Designing a minibinder for a nucleoside diphosphate kinase regulator

Target, the nucleoside diphosphate kinase regulator from Gammaproteobacteria: MSIPPHIRMSATDLARIETLLETLTPQQCPGLETLEAELARAEILPLAQMPDNVVRMHSRVRFRLLPGDSEFCLTLVYPHEVQGQQERISILAPVGSALLGLTVGDRIDWPGPGGKPLRVELIDVSHAAL

Starting binder: MSERERRKIEYRLERAEFWLSFIMKHDVDIDDLKFFMKLVFRRLVKVLEEPESVYNYLVSRLDKMSKEEIKELARILRPRVEELLRENRRRQ

Predicted complex (target, then binder):
């Protein structure tokens, strides 16, 4: 098991996520306790102090599956914003929760098929209004 | 009270303490301070099992407060939250 990367998060995003989580049961969000644990270990910064190369809510994230050179993009959103769009990933989904707070260059394991993790590397992060 | 319920109260109190500490330590704009304090109020109202009208009253008072008043409120509230947390942990 790899050492989890350092997580940084804006106080504004944290507050919004905590508000969302207050409305959920474990049946509605099976990874709830895991997400709460990740949020609890994050370094929390005022929004104005957030670095541009750190994943925030609404960040467009470009990443690569390892080994290899295939690149993909996802936009991290709240659940109601997914709206059936394939490039949008909910903060409540395991892939989404694993992205939040990561820095460009970080490598993480995503949940993969058959219980085998997928190794990914963050290549780029951008922040645009939805 | 079940252990699940006790842990949920503990979580809510721990998060309230975090936000009170954050409010006291950081210079952020007033709208953010109010947002964070509203989350504290929501957590406390749920722990103390108060009705929504109490939450709405607290928010109405908060909306008129300055940054300095919000930080002073956080300073006053944090010891009470810590006491509630200690009381809840003794129920184990």

All structures and effects on binding described here are computed predictions, and none has been measured.

1. The starting binder is our first baseline. Phe18, on its first helix, rests against the target's Leu14 and Ile44. If we make Phe18Asn, do we lose affinity? Yes, predicted affinity falls sharply. Asn18 hydrogen-bonds to the backbone of target Ala40 but gives up both nonpolar contacts, and binder Arg15 loses its salt bridge to target Glu18. A small polar side chain is probably a poor cover for this hydrophobic patch.

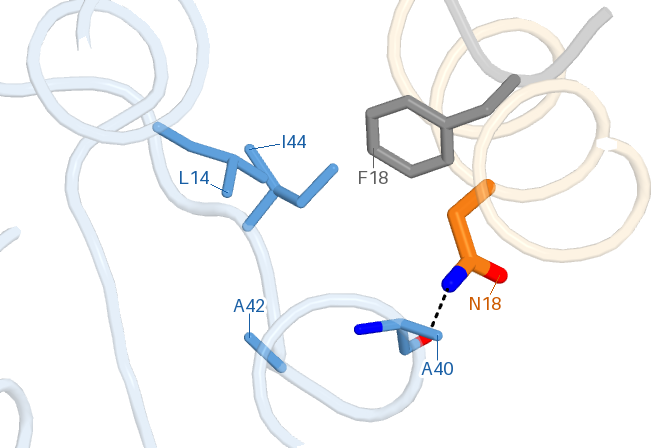
Phe18Asn beside target Leu14, Ala40, Ala42 and Ile44, with the old side chain gray, the new one orange and target residues blue. In every panel, a dashed line is a polar contact in that particular model; the text counts only contacts that most of the models share.

2. Binder Trp19, also on the first helix, lies against the target's Ala11, Leu14, Ala15 and Glu18, and hydrogen-bonds to that glutamate. If we introduced Trp19Phe, should we expect the binder to improve? No, expect a steep decline. The variant cannot be placed reliably on the target, so its contacts are unknown. Phenylalanine is smaller and lacks the indole NH, so lost surface and a lost hydrogen bond may both contribute.

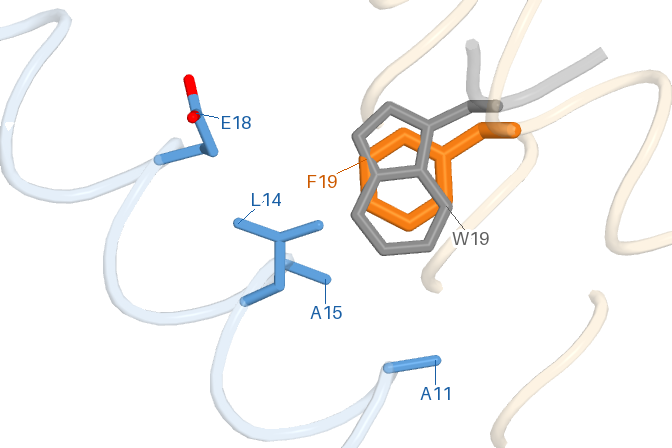
Trp19Phe with target Ala11, Leu14, Ala15 and Glu18.

3. Lys8, earlier on the binder's first helix, has no lasting contact with the target. How does Lys8Arg change affinity? It probably raises it. Arg8 is modelled in a salt bridge with target Glu36. The charge is the same, so the gain likely comes from arginine's longer reach and its flat guanidinium group, which pairs well with a carboxylate. This variant becomes the baseline.

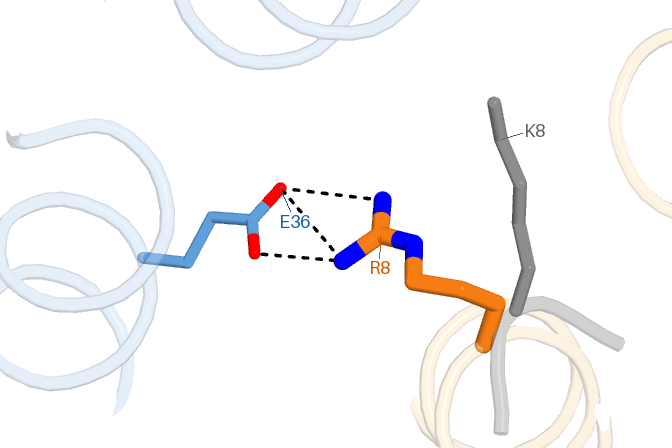
Lys8Arg with target Glu36.

4. Binder Arg8 now pairs with the target's Glu36. Does Arg8Glu make this binder stickier? No, it is predicted to be far less sticky. Glu8 finds no steady partner, and binder Tyr11 also loses its contact with Glu36. The mutation removes a salt bridge and puts negative charge near an acidic residue, where repulsion plausibly adds to the cost. Arg8 stays.

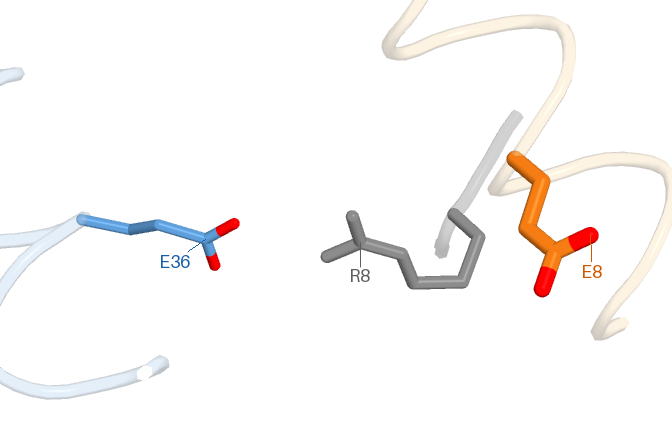
Arg8Glu with target Glu36.

5. Tyr11, one turn along the binder's helix, leans on target Glu36. If we make Tyr11Trp, do we lose affinity? Yes, the computed loss is large. Trp11 only grazes the target's Glu22 and Glu36. On the binder's second helix, Arg43 stops packing against target Glu18, and Lys46 loses a hydrogen bond to the backbone of Glu22. The bulkier ring may fit badly enough to shift the whole binder.

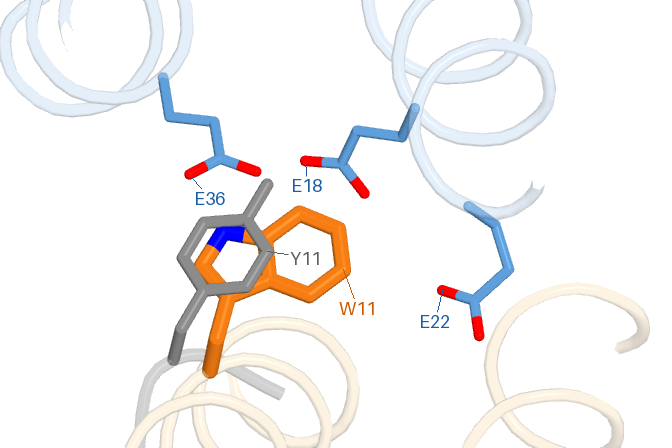
Tyr11Trp with target Glu18, Glu22 and Glu36.

6. Leu39, on the binder's second helix, sits against the target's Ala15 and Glu18. If we introduced Leu39Asn, should we expect the binder to improve? No, expect a decline. Asn39 hydrogen-bonds to target Thr19, but leucine's contacts disappear, and binder Trp19 and Arg43 no longer pack against Glu18. A new hydrogen bond apparently cannot repay the loss of snug nonpolar packing.

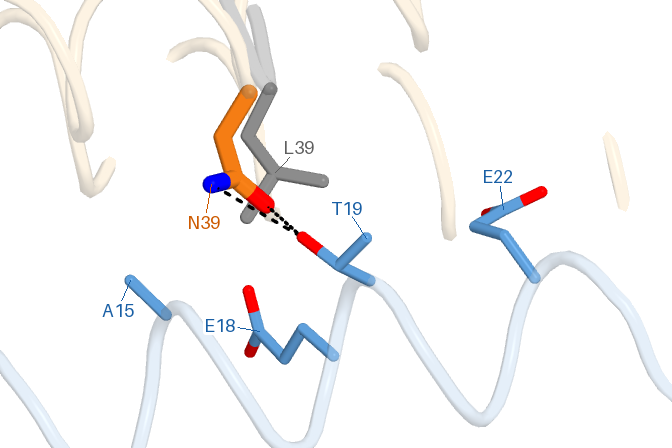
Leu39Asn with target Ala15, Glu18, Thr19 and Glu22.

7. Arg15, on the binder's first helix, forms a salt bridge with target Glu18. How does Arg15Gly change affinity? It probably lowers it greatly. Gly15 makes no persistent contact, and binder Arg43 loses its own salt bridge to target Glu22. Glycine removes the charge and also tends to destabilize helices, and this variant cannot separate the two effects.

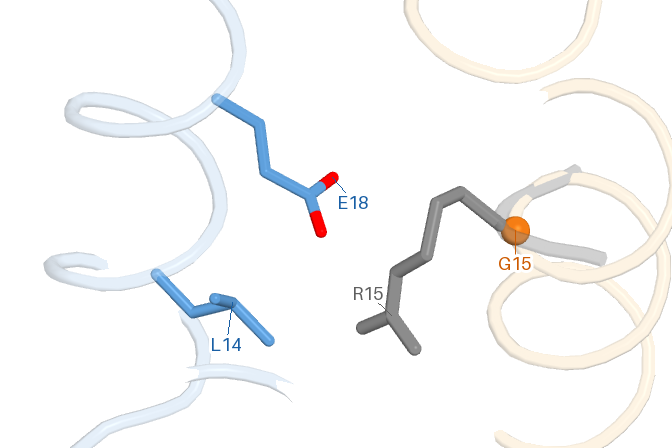
Arg15Gly with target Leu14 and Glu18.

8. Consider again binder Arg15 and its salt bridge to target Glu18. Does Arg15Lys make this binder stickier? No, it is modelled as much less sticky. Lys15 still pairs with Glu18 and even packs against it, yet binder Arg8 parts from target Glu36, and binder Arg43 and Lys46 also lose contacts. Positive charge alone is not enough. Arginine's geometry may let the neighboring interactions form at the same time.

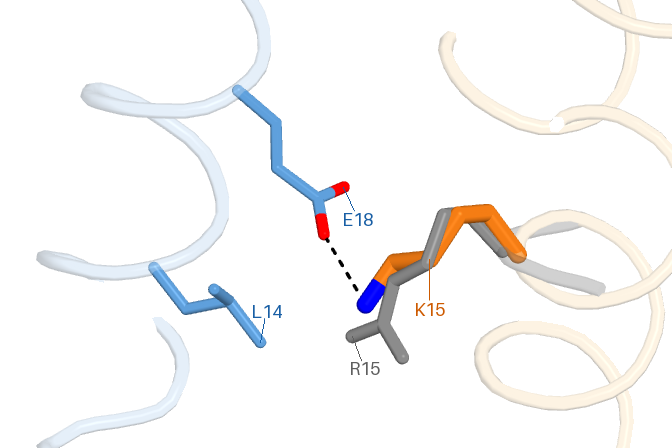
Arg15Lys with target Leu14 and Glu18.

9. In the baseline, the ring of binder Tyr11 lies against target Glu36. If we make Tyr11Lys, do we lose affinity? Yes, a large drop is predicted. Lys11 forms a salt bridge with Glu36, but binder Arg8 loses its bridge to that same residue, so one ion pair merely replaces another while the ring's packing is lost. Together with the tryptophan result, this suggests that tyrosine's particular shape suits the site.

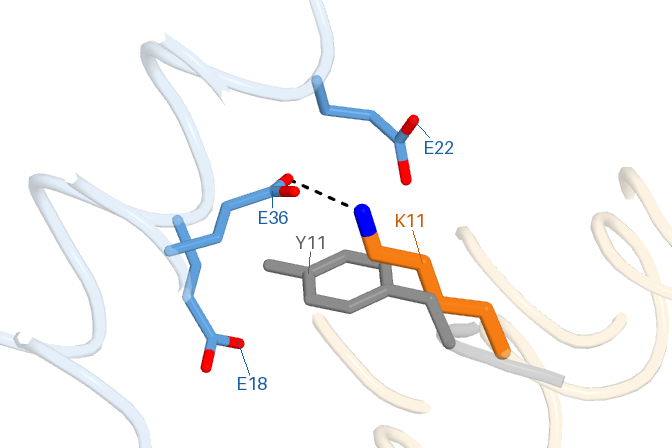
Tyr11Lys with target Glu18, Glu22 and Glu36.

10. His26, in the loop after the binder's first helix, touches target Pro46. If we introduced His26Met, should we expect the binder to improve? No, expect no meaningful change. Met26 also lies against Pro46, although binder Phe22 loses its contact there. This spot seems to need only some surface to set against the proline, which either side chain supplies. The baseline keeps His26.

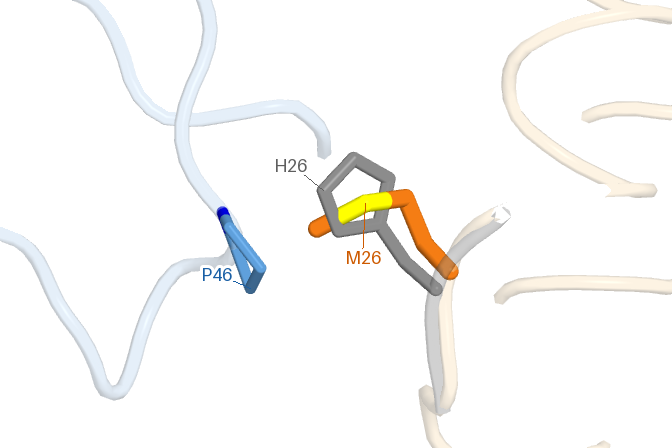
His26Met with target Pro46.

11. Binder Trp19 spans the target's Ala11, Leu14, Ala15 and Glu18. How does Trp19Thr change affinity? It probably lowers it severely. Threonine holds no steady contact with the target. Binder Phe35 and Leu39 now touch target Thr19, and binder Phe36 touches Thr12, while contacts with Leu14 and Pro46 are lost. The binder appears to resettle without making up for the missing indole. As with phenylalanine, a smaller side chain serves poorly here.

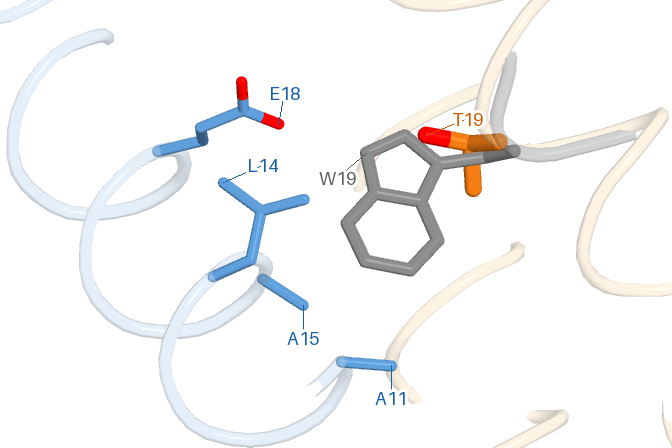
Trp19Thr with target Ala11, Leu14, Ala15 and Glu18.

12. Phe35, on the binder's second helix, covers the target's Ala15 and Arg16. Does Phe35Leu make this binder stickier? Yes, it is predicted to be stickier. Leu35 keeps both contacts. Binder Arg4 gains a salt bridge with target Glu33, and binder Leu39 reaches target Thr19. In exchange, binder Phe18, Phe22 and Val28 lose contact with target Leu14, Ile44 and Pro46, respectively. The smaller side chain may let the binder seat better, though these mixed changes leave the cause uncertain. The new baseline carries both Arg8 and Leu35.

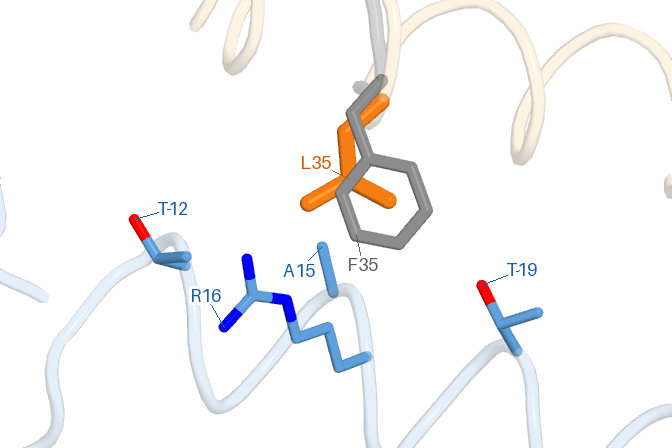
Phe35Leu with target Thr12, Ala15, Arg16 and Thr19.

13. Binder Arg15 still pairs with target Glu18 in this baseline. If we make Arg15Leu, do we lose affinity? Yes, computed affinity falls steeply. Leu15 hardly reaches Glu18, and the salt bridges from binder Arg8 and Arg12 to target Glu36 and Glu22 vanish. Leucine favors helices, so helix stability alone is unlikely to explain this position. With glycine and lysine also faring badly, it seems to need both the charge and the shape of arginine.

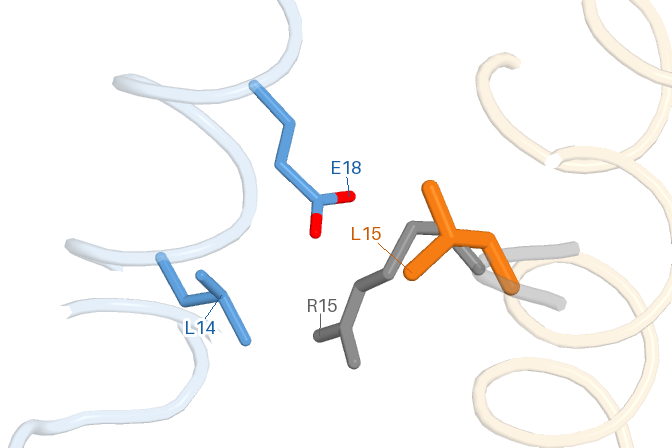
Arg15Leu with target Leu14 and Glu18.

14. Asp29, in the loop between the binder's first two helices, has no regular partner on the target. If we introduced Asp29Ser, should we expect the binder to improve? No, expect about the same binding. Ser29 likewise stays clear of the target. Removing a negative charge might seem useful against so many glutamates, but this one is probably too far away to matter. The baseline keeps Asp29.

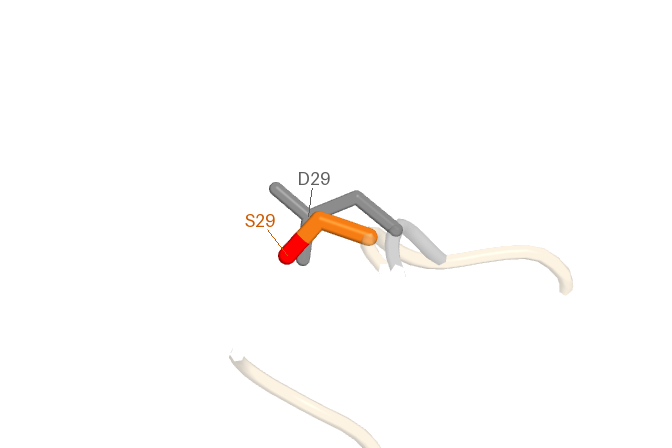
Asp29Ser, with no target residue near enough to be drawn.

15. Binder Leu39 now nestles against the target's Ala15, Glu18 and Thr19. How does Leu39Tyr change affinity? It probably lowers it a great deal. Tyr39 only brushes Ala15 and Thr19. Binder Val28 regains target Pro46, but binder Trp19 and Arg43 stop packing against Glu18, and Leu35 leaves target Arg16. The large ring may prop the helices apart. Given the asparagine result, the site appears to want a nonpolar side chain of moderate size.

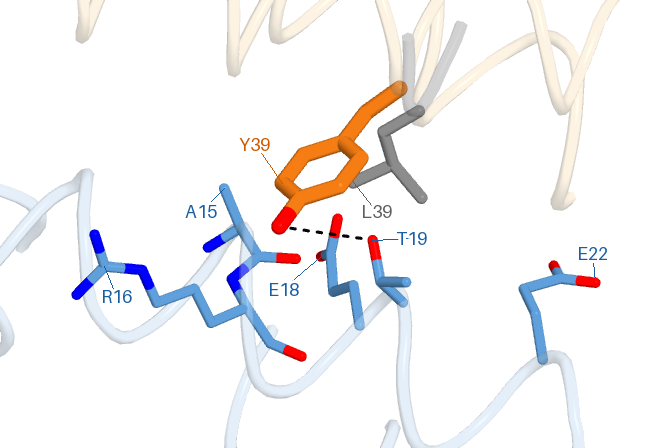
Leu39Tyr with target Ala15, Arg16, Glu18, Thr19 and Glu22.

16. Arg43, on the binder's second helix, packs against target Glu18 and Glu22 and forms salt bridges with both. Does Arg43Lys make this binder stickier? No, it is predicted to be about equally sticky. Lys43 keeps both bridges without the packing, and binder Val28 touches target Pro46 again. Unlike position 15, this site seems content with either positive side chain. The baseline keeps Arg43.

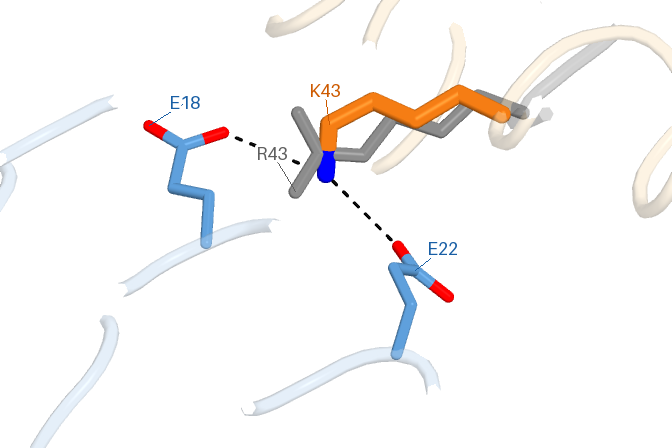
Arg43Lys with target Glu18 and Glu22.

The best design is therefore variant 12, which carries Lys8Arg and Phe35Leu. It is predicted to bind far better than the starting binder, and its interface is modelled with confidence.

Final binder: MSERERRRIEYRLERAEFWLSFIMKHDVDIDDLKLFMKLVFRRLVKVLEEPESVYNYLVSRLDKMSKEEIKELARILRPRVEELLRENRRRQ

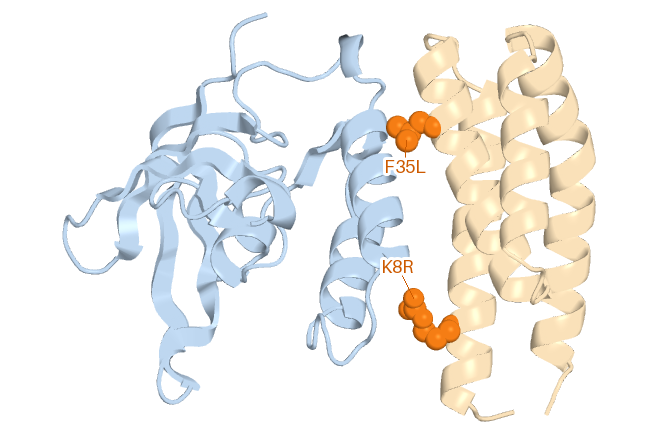
The final complex, with the target pale blue, the binder pale orange and the side chains that differ from the start as orange spheres.

The predictions favor a binder that covers the target's nonpolar patch and meets the neighboring glutamates with positive charge. For the patch, they favor tryptophan at binder position 19, against target Ala11, Leu14, Ala15 and Glu18, and phenylalanine at 18, against target Ile44. Leucine suits binder positions 35 and 39, along the target helix from Ala15 to Thr19. Binder Phe22 and Phe36 add packing but were never varied.

For the glutamates, the predictions favor arginine over lysine at binder positions 8 and 15, facing target Glu36 and Glu18, with tyrosine at 11 beside Glu36. Either arginine or lysine serves at 43, facing Glu18 and Glu22. Binder Arg4, Arg12 and Lys46 contribute further salt bridges, though their worth is untested, and loop positions 26 and 29 tolerate the mutations tried.

The predictions argue against shrinking binder Trp19, putting aromatic bulk at 35 or 39, replacing Tyr11 or Arg15, and placing negative charge opposite target Glu36. They also discourage trading established packing for a single hydrogen bond or salt bridge.